Reading mutations in a nanobody against EACC1

The starting design is a 119-residue nanobody that rests all three of its CDR loops on a largely helical face of the target, effector-associated constant component EACC1 from an unclassified Streptomyces. All structures and outcomes here come from computer prediction, and none has been tested in the laboratory.

Target, possibly one domain of the protein: MRVTLQIDGDSTEGDVRSLFEWLLLDRTIRREVRVEMTSSSLPLPGQQGAPLDLVSLVLGSGISAGSLGVSIASWRATRPQKPTITVERADGSKVTITGATRDEAQHLIEQLLEE

Starting design: QVQLAETGGGLVQPGGARTLSCAASESVESFLLIGWYRQAPGKPRELVAEIGKDGSLDYGDSLKGRFTISRDNAANTVNLQMNNLAPEDTALYYCNAKTIRRLKLVEYWGQGTQVTVSS

Modelled complex:
Amino acid sequence: MRVTLQIDGDSTEGDVRSLFEWLLLDRTIRREVRVEMTSSSLPLPGQQGAPLDLVSLVLGSGISAGSLGVSIASWRATRPQKPTITVERADGSKVTITGATRDEAQHLIEQLLEE
Amino acid sequence: QVQLAETGGGLVQPGGARTLSCAASESVESFLLIGWYRQAPGKPRELVAEIGKDGSLDYGDSLKGRFTISRDNAANTVNLQMNNLAPEDTALYYCNAKTIRRLKLVEYWGQGTQVTVSS
């Protein structure tokens, strides 16, 4: 299953890199999830790449929706200003998390990934 | 390219102690993760201990309480203190470092150092 997280905050690329590192520090996630940083936009003409605003996940069978929800919500709670994140499945189902508490964010992400 | 060099292996008596050291060609603080894996004959390679860039520690399930990992930034090494060694700890011990290059996780391995615990 492919999932994308779009990050919108005061320092979007910094938050994208922070989430990328956060996920890769977890051994279970490194084994069961392919994690990539990428961009939602195409590069401008003459540029080598566009600014990073996405984290892309490909989920293996050994990772649960609950454990991913906990990890992502915990990461968001550590940010000085909690970024808005939009979590989207490949089928187009998505949730946008703006003002949620850690527990609310965790449950919203888990519900989305379990569908 | 990152180079990792292990030292400190050898023959140890049961109940003994030993410290392994991994010297790196780049700053040990710059890696996302750096630590130790081991492989005994006929068994898969397994995590022993690793330190994350954020200071987080991760130990293999069978090794809790006996092994301690630390970074020595002045010496630019990552050290594994092994206590109360048993024959089951006999293995080739590898240094491993993980870093982000070109937006991807890349990992590097040392050649390994043998620890043999003889009864």

Numbering is sequential along each chain, with no antibody scheme applied. The binder's CDR1 lies over the target's helical residues E21, L24, L25 and R30. In CDR2, binder E50 and D58 form salt bridges with target R30 and R27, respectively. CDR3 covers target F20 and reaches M37 on a strand and L52 in a loop. Each variant is made from, and compared with, the current lead, initially the starting design.

Q: Binder L33, in CDR1, packs against target L25 and R30. What does L to F at position 33 do?

A: It is predicted to destabilize the complex greatly, and no reliable pose emerges. The ring may not fit the interface as it stands.

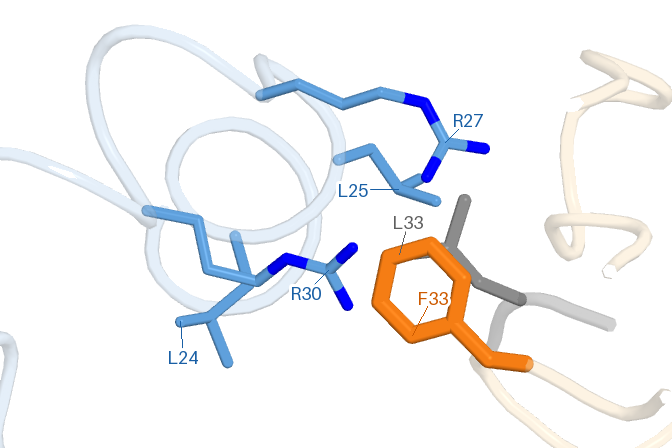
L to F at position 33 beside target L24, L25, R27 and R30, with the old side chain gray, the new one orange and target residues blue. Only one of the repeated predictions is pictured each time, with dashes for its possible hydrogen bonds; only those that persist from model to model count as bonds in the text.

Q: What about L to A at position 33, shortening that same side chain?

A: This variant is far inferior by the score, and its placement is also uncertain. Alanine probably leaves too little nonpolar surface against the target.

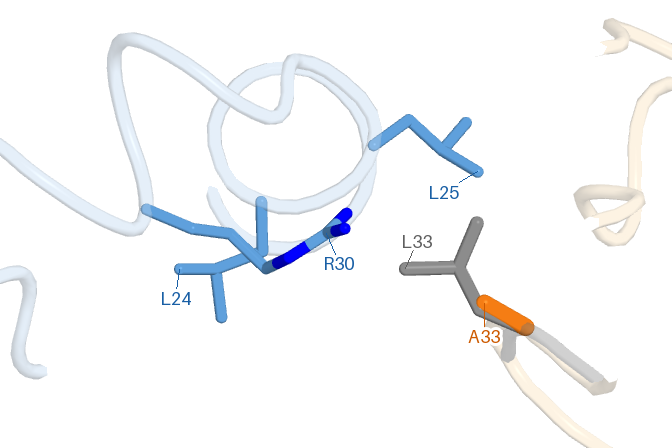
L to A at position 33, with target L24, L25 and R30.

Q: Binder I100 packs on target F20 and E21, K104 grazes F20, and L57 and R101 have no lasting contact. What follows from L to Q at position 57, I to V at 100, R to T at 101 and K to G at 104?

A: The modelled interaction gets stronger, and this becomes the current lead. The pose shifts, with V100 keeping isoleucine's partners. Binder R102 gains a salt bridge to target E13 and a hydrogen bond to the A50 backbone, and binder D58 gains a bridge to R30, though some packing on R27 and M37 is lost. Shedding two positive charges may help CDR3 settle near target R17, but no single mutation can be credited.

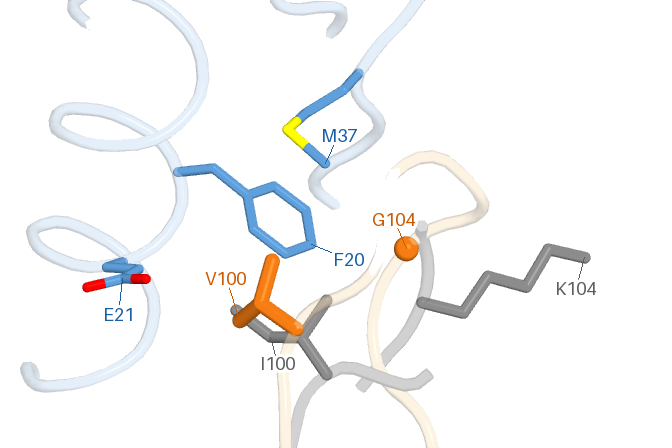
I to V at position 100 and K to G at 104, with target F20, E21 and M37.

Q: Binder G104 only brushes target F20 and M37. How does G to Y at position 104 fare?

A: It is predicted to impair binding severely. Tyrosine merely grazes F20, and despite new contacts elsewhere, the binder loses its links from D58 to R30 and from R102 to A50. The loop may need glycine's small size or flexibility.

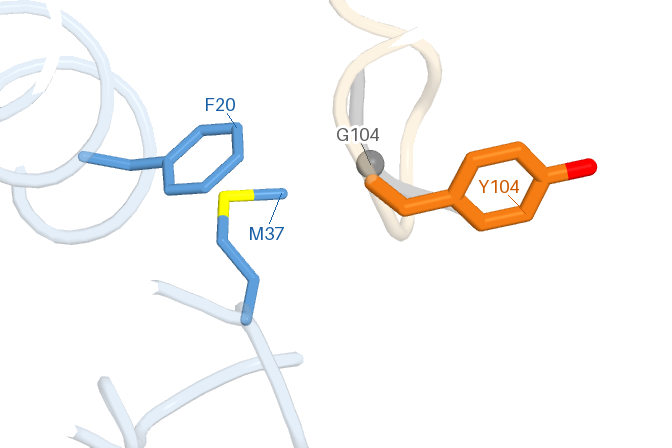
G to Y at position 104, with target F20 and M37.

Q: Binder L32, in CDR1, sits against target E21, L24 and L25. What happens with L to Y at position 32?

A: The modelled interaction gets much weaker, with no dependable pose. A large ring bearing a hydroxyl probably fits poorly against the two leucines.

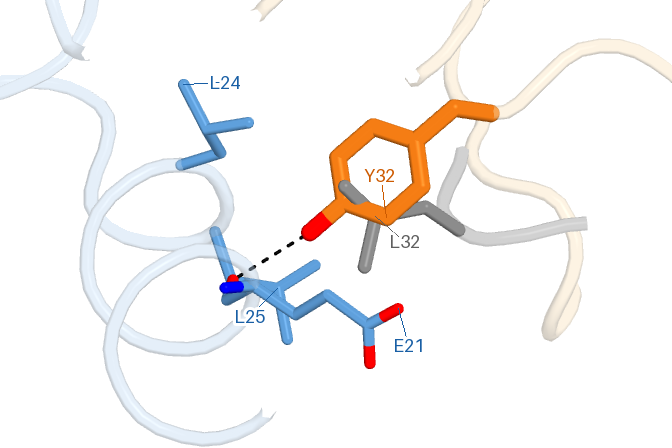
L to Y at position 32, with target E21, L24 and L25.

Q: Binder D58 pairs with target R27 and R30, T99 has no lasting contact, T101 skims R17 and M37, and R102 engages E13, R17, A50 and L52. What comes of D to E at position 58, T to P at 99, T to R at 101 and R to D at 102?

A: The variant is inferior by the score. E58 keeps both salt bridges, but D102 only grazes target R17 and M37. Losing arginine's bridge to E13 is a plausible cause, though the mutations are not separated.

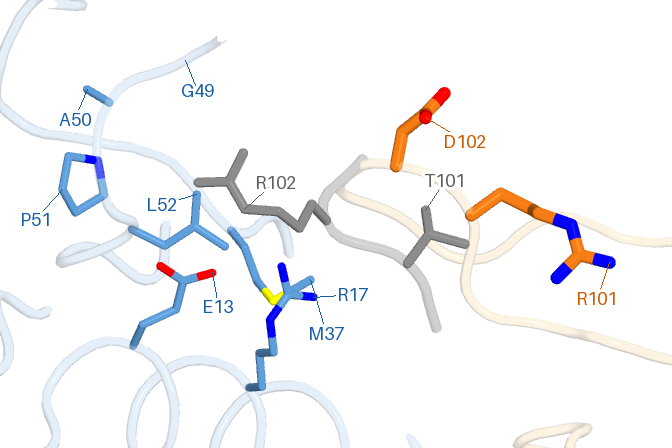
R to D at position 102 and T to R at 101, with target E13, R17, M37, A50 and L52.

Q: In the current lead, binder L33 packs only on target R30. What does L to F at position 33 do here?

A: It is predicted to stabilize the complex and is carried forward. The ring spans target L24, L25, R27 and R30. Binder E50 gains a salt bridge to R27, while D58 loses both of its bridges. This mutation hurt the starting design, so the intervening pose shift may have made room for it.

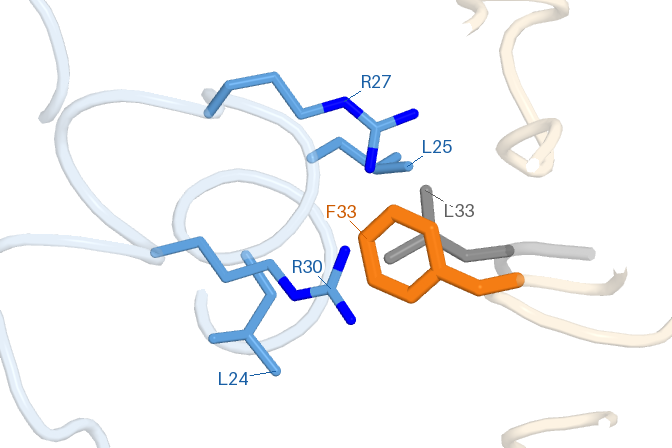
L to F at position 33, with target L24, L25, R27 and R30.

Q: Besides F33's contacts, binder Q57 grazes target R27, V100 lies on R17, F20 and E21, and R102 holds E13, A50 and L52. What about F to L at position 33, Q to T at 57, V to I at 100 and R to G at 102?

A: Predicted binding is greatly impaired. L33 reaches only target L25 and R30, I100 lacks valine's backbone hydrogen bond to R17, and G102 loses all three of arginine's partners. The losses probably add up.

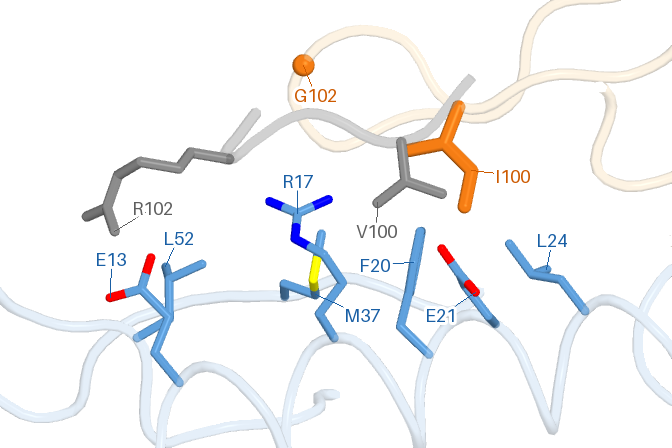
V to I at position 100 and R to G at 102, with target E13, R17, F20, E21 and L52.

Q: Binder G52, in CDR2, lightly touches target L25 and R27. What is the effect of G to F at position 52?

A: A large destabilization is predicted, and the model cannot place the binder reliably. There is probably little room for a side chain here.

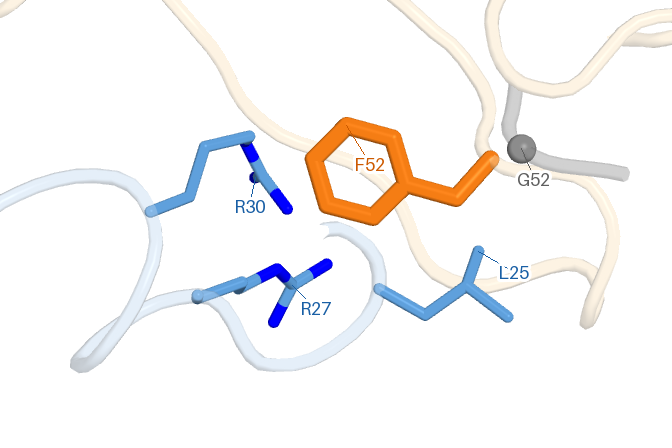
G to F at position 52, with target L25, R27 and R30.

Q: Binder T99, in CDR3, makes no lasting target contact. What does T to P at position 99 do alone?

A: The variant is superior by the score and becomes the current lead. Proline makes no steady contact either, so contacts do not explain the gain. It may stiffen the loop in a useful shape, a benefit perhaps masked in the earlier combination.

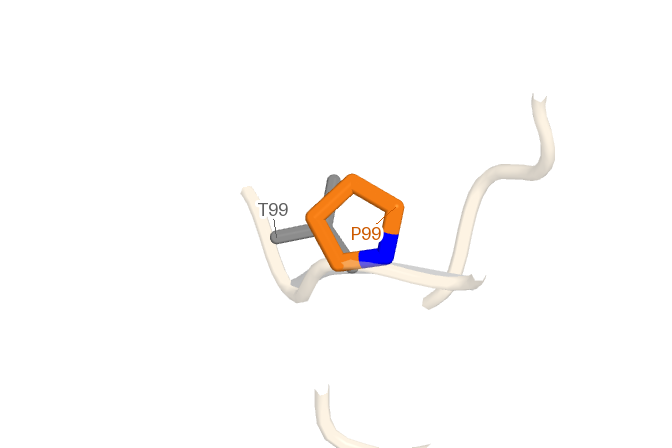
T to P at position 99, with no target residue near enough to draw.

Q: Binder F33, Q57 and V100 keep their contacts, and T101 grazes target M37. What follows from F to L at position 33, Q to I at 57, V to I at 100 and T to R at 101?

A: The modelled interaction weakens sharply. L33 touches only target R30, and the bridges from binder E50 to R27 and K53 to E21 disappear. Binder R101 takes over the backbone hydrogen bond to R17, and D58 and D61 gain salt bridges, but these apparently cannot offset the losses.

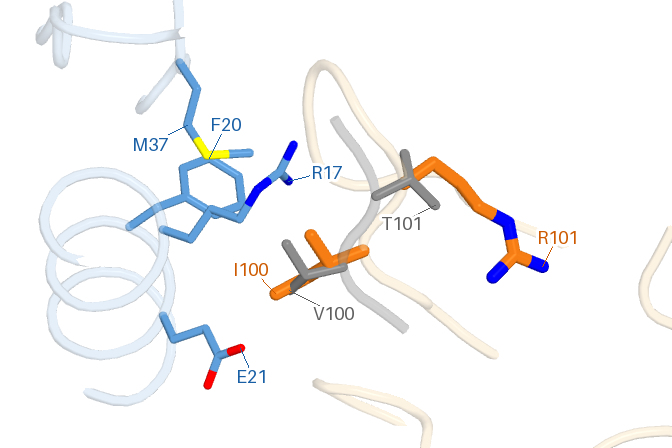
V to I at position 100 and T to R at 101, with target R17, F20, E21 and M37.

Q: Binder L32 covers target E21, L24 and L25, K53 pairs with E21, D54 rests on L25, and G104 brushes F20 and M37. What of L to H at position 32, K to I at 53, D to S at 54 and G to N at 104?

A: This is far inferior by the score, and no trustworthy pose remains. Giving up both a nonpolar contact and a charge pair around target E21 could explain it.

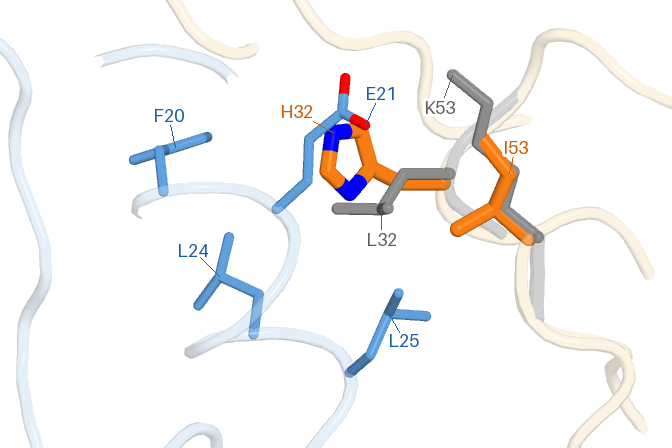
L to H at position 32 and K to I at 53, overlaid on the earlier design's pose, with target F20, E21, L24 and L25.

Q: Binder L32 and F33 share target L24 and L25, E50 bridges R27 and R30, and S56 hydrogen-bonds to R27. What happens with L to N at position 32, F to V at 33, E to G at 50 and S to N at 56?

A: The set is predicted to destabilize the complex severely, leaving the pose uncertain. It reduces nonpolar surface and removes the acid facing the arginines, and either could matter.

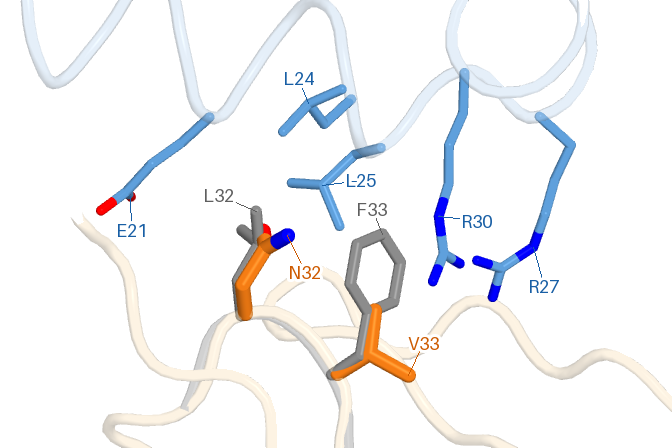
F to V at position 33 and L to N at 32, overlaid on the earlier design's pose, with target E21, L24, L25, R27 and R30.

Q: Binder L32 touches target E21 as well as the two leucines. How does L to R at position 32 fare?

A: The modelled interaction is much weaker, with no settled pose. Arginine could in principle pair with E21, but burying its charge against the leucines probably costs more.

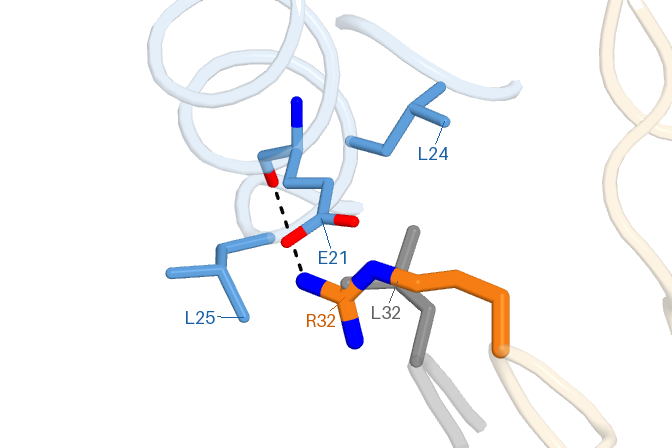
L to R at position 32, with target E21, L24 and L25.

Q: Binder F33 and S56 meet target R27, R102 pairs with E13, and G104 skims F20 and M37. What comes of F to K at position 33, S to M at 56, R to I at 102 and G to A at 104?

A: Binding is predicted to be heavily impaired, and the placement is unreliable. Lysine may be repelled by target R27 and R30, and isoleucine cannot form a salt bridge with E13.

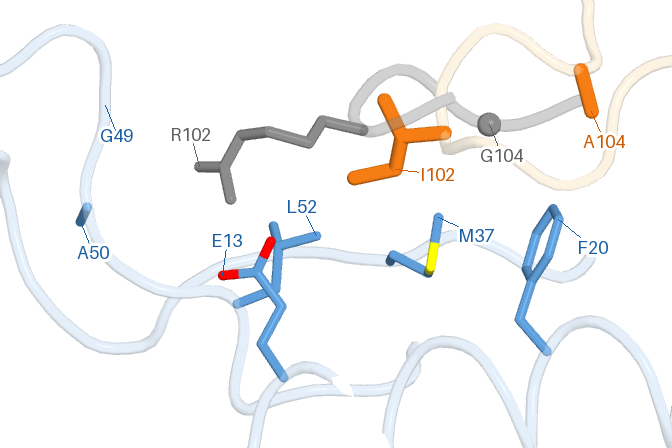
R to I at position 102 and G to A at 104, overlaid on the earlier design's pose, with target E13, F20, M37, A50 and L52.

Q: Binder G52 and D54 adjoin target L25, K98 lies near the like-charged R30, and V100 covers R17, F20 and E21. What about G to E at position 52, D to M at 54, K to Y at 98 and V to Q at 100?

A: By the score it is far inferior, with no convincing pose. Any relief from charge repulsion may be outweighed by crowding at position 52 or a polar group against target F20.

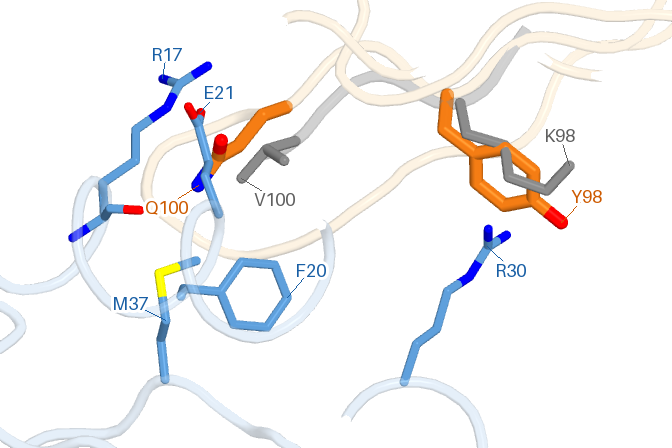
V to Q at position 100 and K to Y at 98, overlaid on the earlier design's pose, with target R17, F20, E21 and R30.

Q: Binder F33, G52, D54 and S56 surround target L25 and R27. What follows from F to L at position 33, G to K at 52, D to H at 54 and S to T at 56?

A: The modelled interaction gets far weaker. The pose shifts, with L33 and K52 packing on target L25, while the binder loses its links from S56 to R27, E50 to R30 and V100 to R17. The added bulk at position 52 may push it out of register.

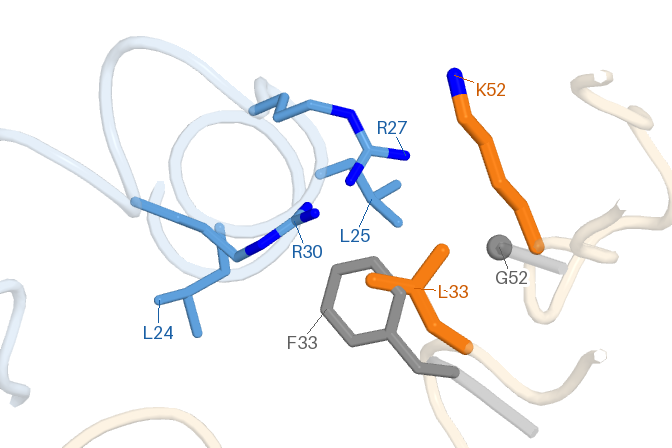
F to L at position 33 and G to K at 52, with target L24, L25, R27 and R30.

The best design is the lead that gained P99, and it also carries F33, Q57, V100, T101 and G104. It is far superior to the start by the score, and its interface is predicted with confidence.

Final design: QVQLAETGGGLVQPGGARTLSCAASESVESFLFIGWYRQAPGKPRELVAEIGKDGSQDYGDSLKGRFTISRDNAANTVNLQMNNLAPEDTALYYCNAKPVTRLGLVEYWGQGTQVTVSS

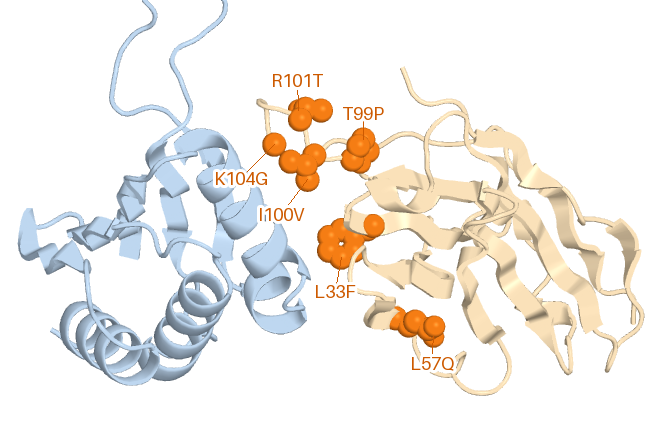
The whole final complex, with the target pale blue, the binder pale orange and side chains that differ from the start as orange spheres.

The predictions favor nonpolar cover for target L24 and L25, from leucine at binder position 32 and, once the pose accommodates it, phenylalanine at 33. Binder V100 and L105 extend that cover over target F20. Around it they favor complementary polar groups: binder E50 against R27 and R30, S56 against R27, K53 against E21, and R102 against E13 and the A50 backbone, although none of these four was varied alone. Proline at 99 appears to help indirectly. They disfavor polar or charged replacements at binder position 32, small or positive residues at 33, and bulk in place of the glycines at 52 and 104.